The target was an SDR family NAD(P)-dependent oxidoreductase from Gammaproteobacteria.

Target sequence: MTESTNNMVWRDGVAVITGAASGIGEALARHAACELGMKVVLADIAEQPLQALAAELSEQGCEVLALRTDVADAASMIQLAEKTRSHFGDVTLLINNAGIETLGFSWEIPAAQWDKILRVNIHGVVNGVNAFAGAMLDSGKRCVIANMSSIAGISISPIQASYVMSKHAVLSFTECLHLEMAMKSDKVQVSAVLPGPVKTKIFAAVAQQHDPVVAEHHQTMIDLLEANGMTAQAAAETIFEQLGKGQFWVSTHPEMTAMMAKQRAANLASLATPLMAMDSAFKVD

Starting minibinder sequence: GNRDAVFDLFDELARMERRLRREGGDDPEEIDERIDELRDKVRDADFSDDEEEEILAVIDRKEAKIKRGPIPLMALFFQLKFVLIFLFFR

The predicted pose of the binder on its target:
């Protein structure tokens, strides 16, 4: 039922995807351009991989535009929106995907690194909404705004507090945005995307860690993601399937999302001291 | 089942964590004893042979850094929780 509605978003549609040069963003861009036939604006700060992707997709006959973009810079996002409109017209899909990881004990992460992850992961999403949402509303077209949170937006862990905090913020912002769009339009879908483990270089891109506990965690996460992560292509396929059904909650790992959400809700409801646990959250009293 | 084994080992890790916080764990003989207990709990859990070997290999690789430093034993417990989560949802 909702699939025919969101087919109008894809067919003759324009997608803007931030963080498009690598990882999940790259796979989303490929899927949008090649599988859905959308016109795709590829936004990333990494110019060389971005241009390489654009060239590859253009060779395949896809309609793409690569624009170097710093999502942490509001002026950069305004320029992205202006150039998108000039080149492809009205946007029907915005995916705020750009994000980074930072590891460390919370009090030991340098202030500049704290600022960087919060500006990219939180302000980057806000800047995307600020640059695009008004025009998407005013277009009168059926549109989708998808914000990339994470399983870390509904769970807790040590050493990753800056990332966890940023993804919780994106999630709550996206929930509020959904309610606000519902007040204004029945044509703008808002979705929160919660990836679980996806085989990307997100941990490999983190700088070498000096604290030996943090360094060991860093290597463990690299190894676990490589051994167990879903391919970015598979992640993109299931994300677009769920966006196409009109779902607000989009998960690459629905069982993982459900179990971790239940654990989180139970801990909050009981006012229990935080635990990194699975069994206690799902046991029936 | 393999999935029940993950829940069981999570429970054992929580118990071992509480004991470590209560009793401390800087003594090399106590560290050895607790790592051996952890291996026994892994072997006693109903993991498949391949999963058991994988988890035990993780413990083996990290053991030297814990016994000689600088990694505290508590860090191994948290690292194993990540291993178990990834294994469960593999």
């Amino acid at each position: 039922m909702t699939e025919s509605t969101n087919n109008m978003v894809w067919r003759d549609g324009v997608a803007v995807i931030t963080g498009a040069a690598s990882g999940i963003g790259e796979a989303l861009a490929r899927h949008a351009a090649c599988e859905l036939g959308m016109k795709v604006v590829l936004a990333d700060i990494a110019e060389q991989p971005l241009q390489a992707l654009a060239a590859e997709l253009s060779e395949q006959g896809c309609e793409v535009l690569a624009l170097r973009t710093d999502v942490a810079d509001a002026a950069s996002m305004i320029q992205l929106a202006e150039k998108t409109r000039s080149h492809f017209g009205d946007v029907t899909l915005l995916i705020n995907n750009a994000g980074i990881e930072t590891l460390g004990f919370s009090w030991e992460i340098p202030a500049a690194q704290w600022d960087k992850i919060l500006r990219v992961n939180i302000h980057g999403v806000v800047n995307g909404v600020n640059a695009f949402a008004g025009a998407m509303l005013d277009s009168g077209k059926r549109c989708v705004i998808a914000n990339m949170s994470s399983i870390a937006g509904i769970s807790i862990s040590p050493i990753q507090a800056s990332y966890v905090m940023s993804k919780h913020a994106v999630l709550s912002f996206t929930e509020c945005l959904h309610l606000e769009m519902a007040m204004k339009s029945d044509k703008v879908q808002v979705s929160a995307v919660l990836p679980g483990p996806v085989k990307t270089k997100i941990f490999a891109a983190v700088a070498q860690q000096h604290d030996p506990v943090v360094a060991e965690h860093h290597q463990t996460m690299i190894d676990l993601l490589e051994a167990n992560g879903m391919t970015a292509q598979a992640a993109a396929e299931t994300i677009f399937e769920q966006l196409g059904k009109g779902q607000f909650w989009v998960s690459t790992h629905p069982e993982m999302t459900a179990m971790m959400a239940k654990q989180r809700a139970a801990n909050l409801a009981s006012l229990a001291t935080p635990l990194m646990a699975m069994d206690s959250a799902f046991k029936v009293d | 089942g393999n999935r029940d084994a993950v829940f069981d080992l999570f429970d054992e890790l929580a118990r071992m964590e509480r004991r470590l916080r209560r009793e401390g764990g800087d003594d090399p003989e106590e560290i050895d004893e607790r790592i051996d207990e952890l291996r026994d709990k892994v072997r006693d859990a109903d993991f498949s042979d391949d999963e058991e070997e994988e988890i035990l290999a993780v413990i083996d690789r990290k053991e030297a850094k814990i016994k000689r430093g600088p990694i505290p034993l508590m860090a191994l417990f948290f690292q194993l929780k990540f291993v178990l989560i990834f294994l469960f949802f593999r």

Every structure and binding effect described here was predicted by computation, and none was measured.

## Step 1: Positions 10, 72, 85 and 86

The binder's Phe10 went to Glu, Pro72 to Asp, Ile85 to Val and Phe86 to Tyr. On the target, Phe10 had touched Ala277 and Met278, Pro72 Val213, and Ile85 Met260 and Met278, while Phe86 lay among Pro197, Met221, Leu224, Leu225 and Asn228. The prediction was a regression from the starting design, which remained the current lead.

Tyr86 kept its neighbours, but Glu10 and Val85 reached only Met278, and Asp72 lost its hold. Reduced hydrophobic contact probably contributed.

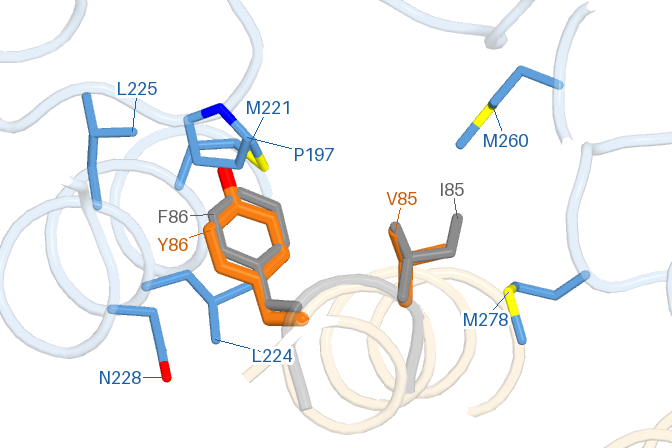
Phe86 to Tyr and Ile85 to Val near the target's Leu224 and Met278, with old side chains gray, new ones orange and target residues blue. These views use one predicted model apiece and draw its polar contacts as dashes; only those that persist from model to model count as bonds in the text.

## Step 2: Positions 82, 86, 88 and 89

At the binder's C-terminal end, Phe82 went to Trp, Phe86 to Glu, Phe88 to Tyr and Phe89 to Met. Together these rings had covered the target's methionines 221, 256, 259, 276 and 278. The model said the mutations greatly weakened the interface.

No reliable bound arrangement emerged. Burying a charge at position 86 would be costly, though any of the mutations could have contributed.

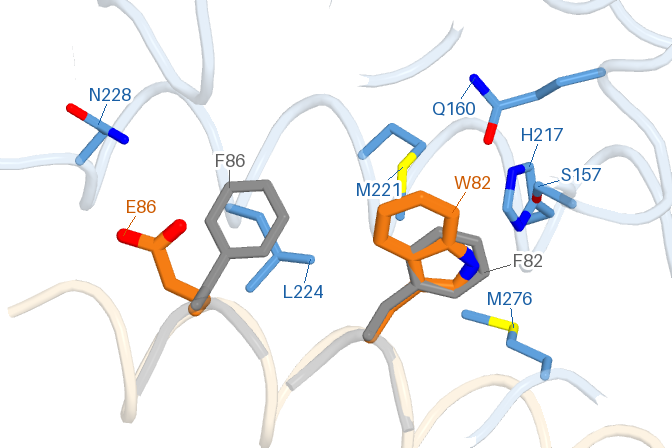
Phe82 to Trp and Phe86 to Glu near the target's His217, Met221 and Leu224.

## Step 3: Positions 7 and 82

Phe7 in helix 1 went to Tyr, and Phe82 in helix 4 to His. The former had touched the target's Met259, Met278 and Asp279, the latter its Ser157, His217, Met221 and Met276. This binder was predicted to engage less tightly than the current lead.

Tyr7 additionally reached Ser280 and Lys283, and His82 hydrogen-bonded to Ser157, while binder Phe88 lost Met259. The added polar groups may not have repaid the cost of shedding water beside methionines.

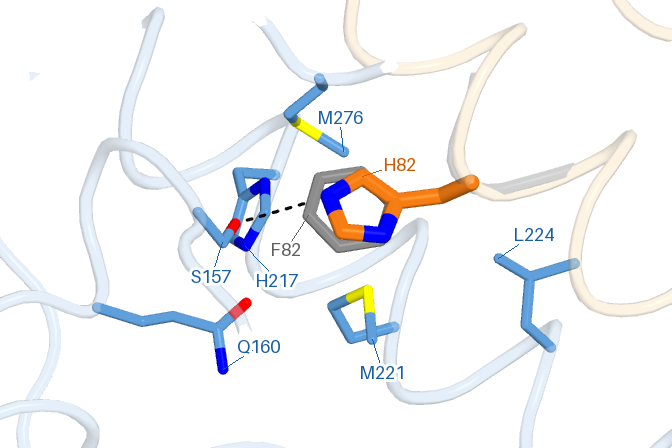
Phe82 to His near the target's Ser157, His217, Met221 and Met276.

## Step 4: Positions 10, 62, 86 and 88

Phe10 went to Lys, Lys62 to Glu, Phe86 to Trp and Phe88 to Tyr. The rings had made largely hydrophobic contacts, while Lys62 in helix 3 formed a salt bridge with the target's Glu216 and a hydrogen bond to its Thr220. Predicted affinity declined sharply.

The model could not place this binder with confidence. Charge repulsion from Glu62 and crowding by Trp86 were both plausible causes.

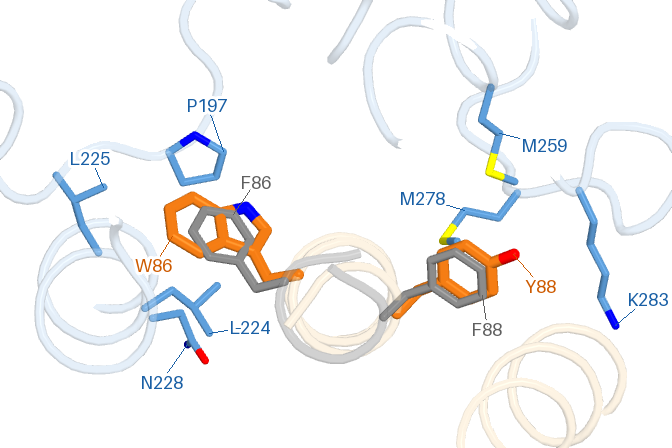
Phe86 to Trp and Phe88 to Tyr near the target's Leu224, Asn228 and Met259.

## Step 5: Positions 7 and 78

Phe7 went to Glu, and Phe78, which had rested against the target's Pro158 and Met276, went to His. Phe7 had sat by its Met259, Met278 and Asp279. The computed result was a regression from the current lead.

Glu7 made no lasting contact, and His78 only grazed its neighbours. Binder Lys81 traded a backbone hydrogen bond with Met276 for a salt bridge with Asp279. An acid probably suited the methionines and aspartate around position 7 poorly.

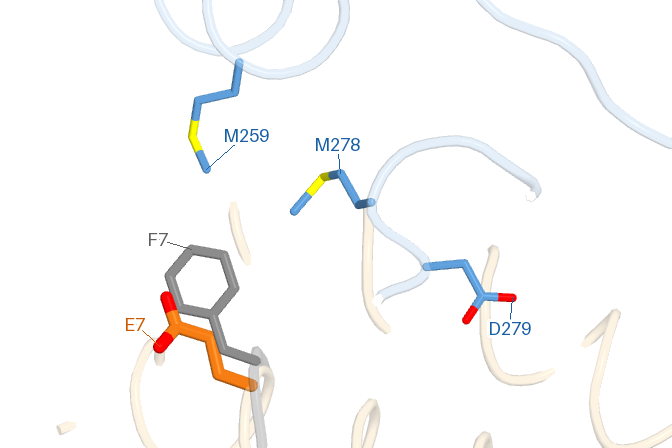
Phe7 to Glu near the target's Met259, Met278 and Asp279.

## Step 6: Position 82

Phe82 alone went to Leu, replacing the ring that touched the target's Ser157, His217, Met221 and Met276. The model left the interface about as strong as before, and the starting design stayed the lead.

Leu82 retained only Met276, while binder Phe78 picked up His217. That may have compensated, and an aromatic ring at 82 appeared dispensable.

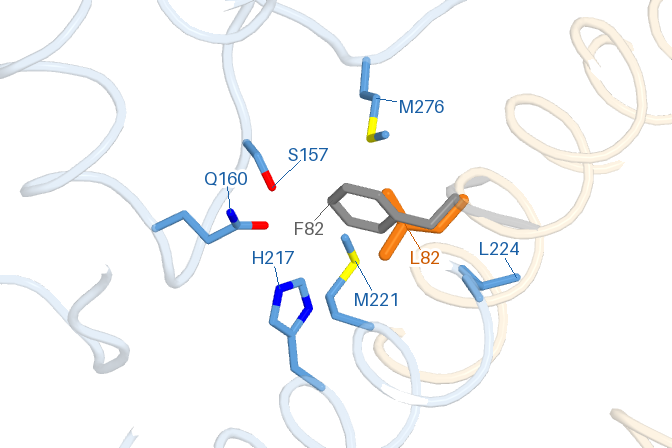
Phe82 to Leu near the target's His217, Met221 and Met276.

## Step 7: Positions 75 and 90

Ala75 in helix 4 went to Leu, and the terminal Arg90 to Pro. Ala75 had brushed the target's Val213, and Arg90 had hydrogen-bonded to its Asn228. This binder was predicted to engage more tightly and became the current lead.

Leu75 lightly met Val213, Glu216 and His217, and Pro90 grazed His253. The binder also shifted: its Asp11 now hydrogen-bonded to Ser280 and its Glu17 touched Leu275, while Phe7 left Met278 and Asp279. The new seating may have mattered more than either side chain's own contacts.

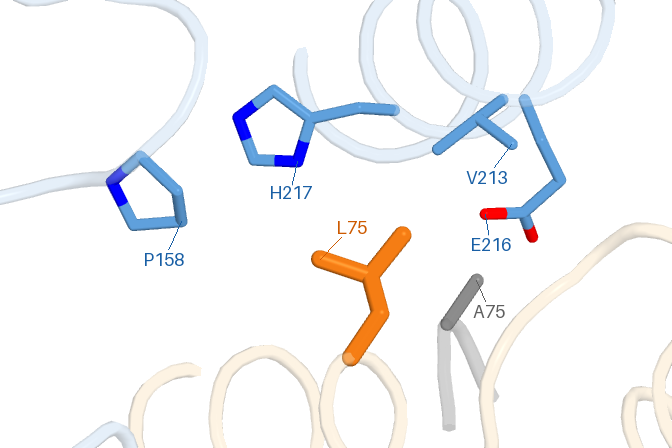
Ala75 to Leu near the target's Val213, Glu216 and His217.

## Step 8: Positions 3, 14, 74 and 85

Arg3 went to Lys, Ala14 to Gly, Met74 to Gln and Ile85 to Val. On the target, Arg3 had paired with Glu255, Ala14 touched Asp279, Met74 touched Met276, and Ile85 lay against Met256 and Met259. Predicted affinity declined.

Most contacts survived, although Gly14 only skimmed Leu275 and Ala277, and binder Arg21 lost Leu275. Glycine may have loosened helix 1, or Gln74 and Val85 may have buried less hydrophobic surface.

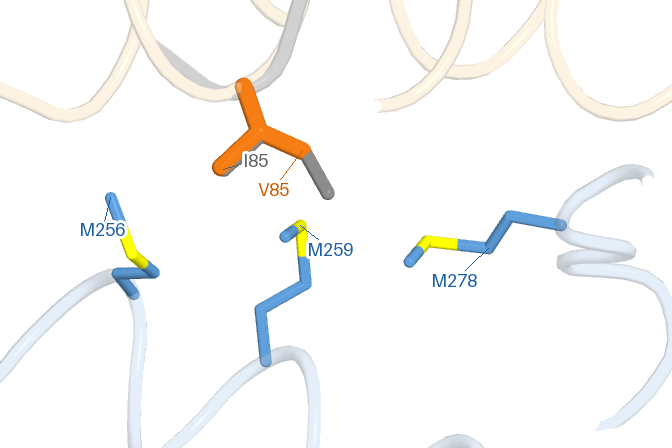
Ile85 to Val near the target's Met256, Met259 and Met278.

## Step 9: Positions 13, 17, 78 and 89

Leu13 went to Tyr, Glu17 to Gln, Phe78 to Leu and Phe89 to Met. Leu13 had grazed the target's Ala277, and Glu17 had hydrogen-bonded to its backbone at 276 and 277. Phe78 had touched Ser157, Pro158, His217 and Met276, and Phe89 Glu255, Met256 and Met259. The prediction was a large regression from the current lead.

Tyr13 and Gln17 preserved their contacts, while Leu78 lost Ser157 and Met89 lost Glu255. Such modest changes did not explain the size of the drop.

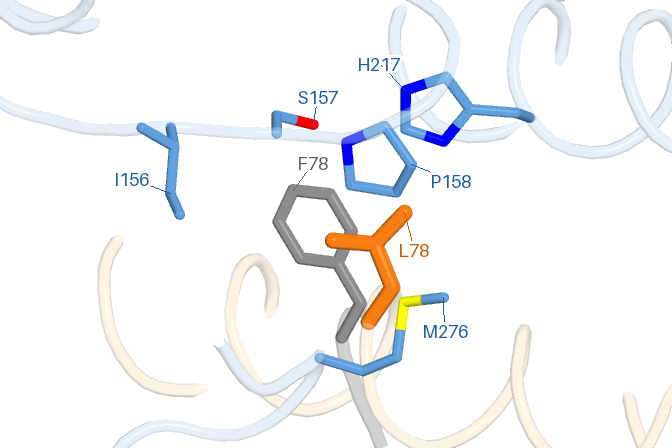
Phe78 to Leu near the target's Ser157, Pro158, His217 and Met276.

## Step 10: Position 72

Pro72, in the loop before helix 4, went to Ser. It had rested on the target's Val213. According to the model, this weakened the interface.

Ser72 made no stable contact, and binder Pro70 lost the target's Pro212. Proline probably supplied both a nonpolar surface and a stiff loop, which would also fit the loss of contact with Asp72 in step 1.

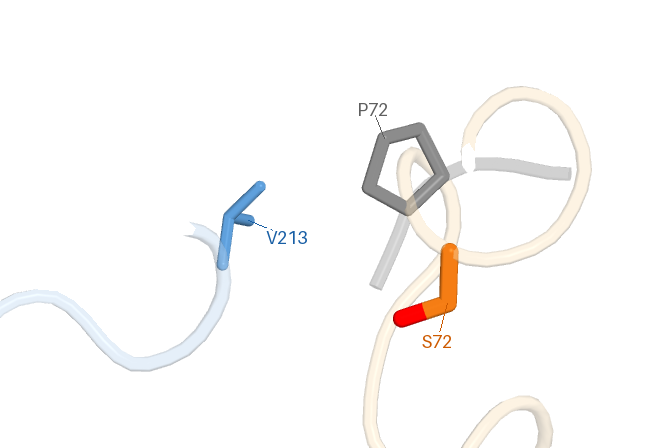
Pro72 to Ser near the target's Val213.

## Step 11: Position 14

Ala14 in helix 1, which had touched the target's Asp279, went to Val. This binder was expected to engage about as tightly as the current lead and was not kept.

Val14 additionally reached Leu275, Ala277 and Met278, but binder Arg18 lost Leu275 and its salt bridge with Asp279. The gains and losses may have cancelled.

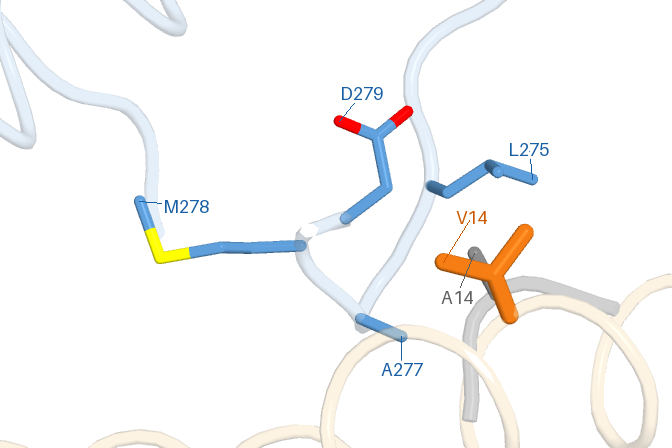
Ala14 to Val near the target's Leu275, Ala277, Met278 and Asp279.

## Step 12: Position 82

Phe82 went to Leu again, now in the lead from step 7, where the ring only brushed the target's Met221, Leu224 and Met260. Predicted affinity improved, and this variant became the current lead.

Leu82 settled against Met221 and Leu224. The smaller, branched side chain apparently fitted the shifted interface better. The same mutation had been neutral in step 6, so its value depended on its surroundings.

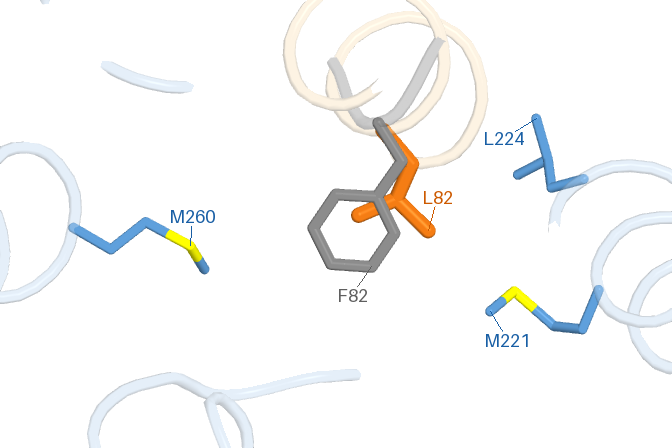
Phe82 to Leu near the target's Met221, Leu224 and Met260.

## Step 13: Positions 75 and 82

Leu75, by now touching the target's Ile159, went back to Ala, and Leu82, against its Met221 and Leu224, went to Met. The modelled outcome was a regression from the current lead.

Ala75 no longer held the target, and Met82 only grazed Leu224. Binder Gln79 also lost hydrogen bonds to Glu216 and His217. The leucines probably helped seat helix 4, though their shares could not be separated.

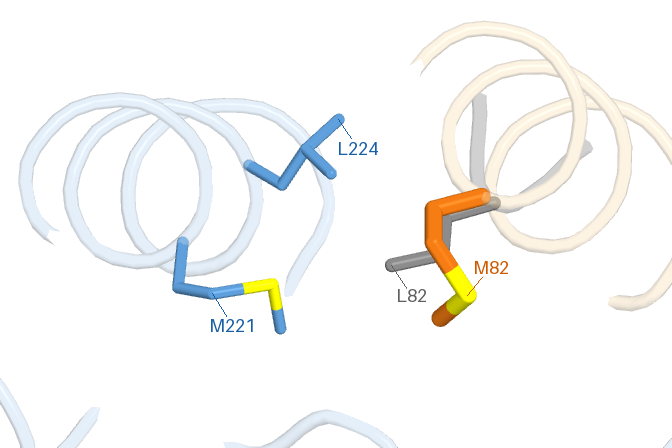
Leu82 to Met near the target's Met221 and Leu224.

## Step 14: Positions 11 and 18

Asp11 went to Glu and Arg18 to Val. Asp11 had hydrogen-bonded to the target's Ser280 while close to its like-charged Asp279, and Arg18 had paired with Asp279 and touched Leu275. The model left the interface about as strong, and the lead was unchanged.

Glu11 made no persistent contact, and Val18 kept only Leu275. These polar bonds may have been worth little, or relief of the repulsion may have offset their loss.

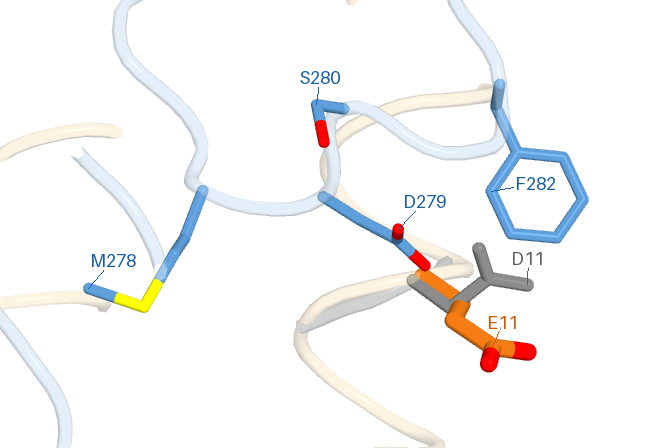
Asp11 to Glu near the target's Asp279 and Ser280.

## Step 15: Positions 4 and 21

Asp4 went to Glu and Arg21 to Gln. Asp4 had no regular partner, whereas Arg21 hydrogen-bonded to the backbone of the target's Pro274 and touched its Leu275. This binder was predicted to engage about as tightly as the current lead, which was retained.

Glu4 stayed free, Gln21 merely brushed Leu275, and binder Met74 gained Met276. The lost hydrogen bond apparently contributed little.

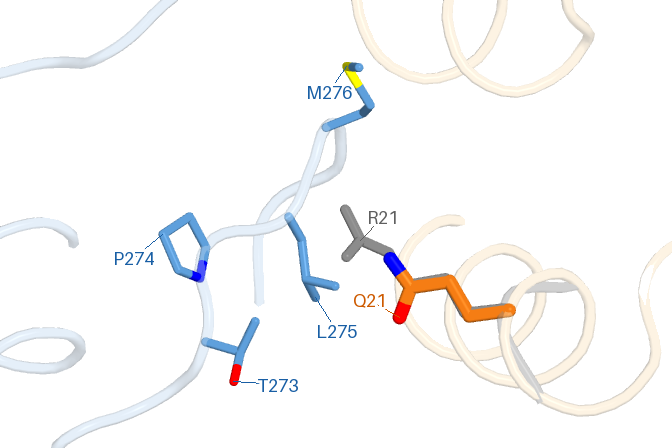
Arg21 to Gln near the target's Pro274 and Leu275.

## Step 16: Positions 70, 78, 79 and 87

Pro70 went to Leu, Phe78 to His, Gln79 to His and Leu87 to Arg. On the target, Pro70 had touched Pro212 and Val213, and Phe78 Ser157, Pro158, His217 and Met276. Gln79 had hydrogen-bonded to Glu216 and His217, and Leu87 had grazed Asn228. Predicted affinity improved, giving a new lead.

His78 hydrogen-bonded to Ser157 while keeping Pro158 and Met276. His79 lay against Glu216, His217 and Thr220, hydrogen-bonding to His217, and binder Lys65 gained a salt bridge with Glu216. Leu70 and Arg87 made only light contact. Histidine's polar ring plausibly suited this partly polar patch, but no mutation was isolated. His78 had also appeared in the setback of step 5, beside Glu7 and before the shift.

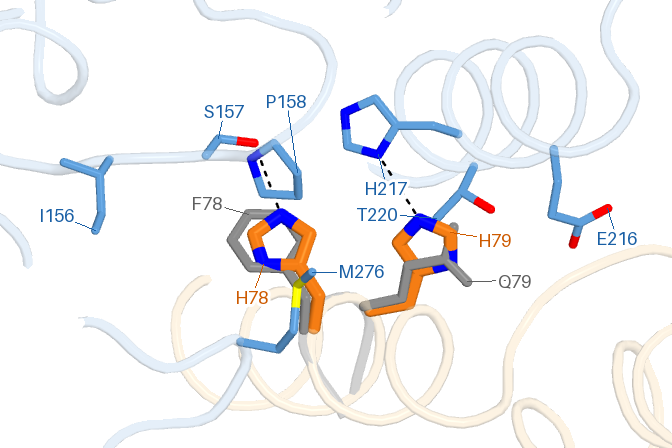
Phe78 to His and Gln79 to His near the target's Ser157, Pro158, Glu216 and His217.

## What the target wants

The step 16 design was the best overall, with a confidently modelled interface and far better predicted binding than the start. It carried Leu70, Leu75, His78, His79, Leu82, Arg87 and Pro90.

Final sequence: GNRDAVFDLFDELARMERRLRREGGDDPEEIDERIDELRDKVRDADFSDDEEEEILAVIDRKEAKIKRGLIPLMLLFHHLKLVLIFRFFP

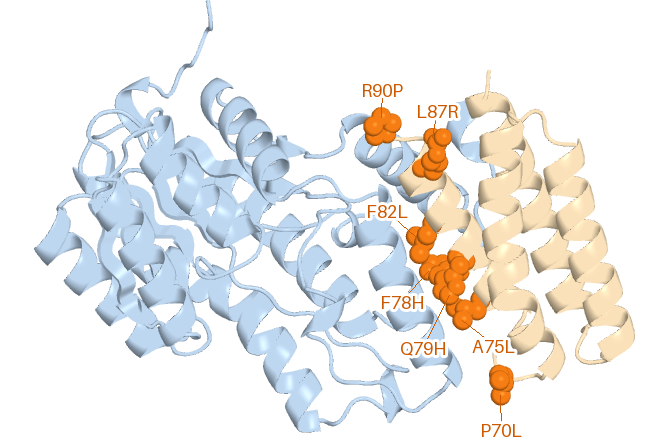
The final complex, with the target pale blue, the binder pale orange and side chains that differ from the start as orange spheres.

The predictions favored a hydrophobic end to binder helix 4, with Leu82, Ile85, Phe86 and Phe89 covering the target's Leu224, Met256, Met259 and Met260. Single mutations supported leucine at 82, once the binder had shifted, and proline at 72 against the target's Val213. Leu75 and Pro90 were favored as a pair.

Around the target's Ser157, Glu216 and His217, the favored design offered hydrogen-bonding rings at 78 and 79 and positive charges at 62 and 65. Helix 1 followed the target's 274–283 loop, with Phe7 and Phe10 supplying nonpolar contact and Glu17 bonding to the backbone. Binder positions 4, 11, 18 and 21 tolerated the changes tried, as did valine at 14.

The predictions argued against serine at 72 and, less directly because the mutations came in groups, against charges at 7, 10 or 86, an acid at 62, valine at 85, and replacing Phe86 or Phe89. Extra contacts alone did not ensure better predicted binding.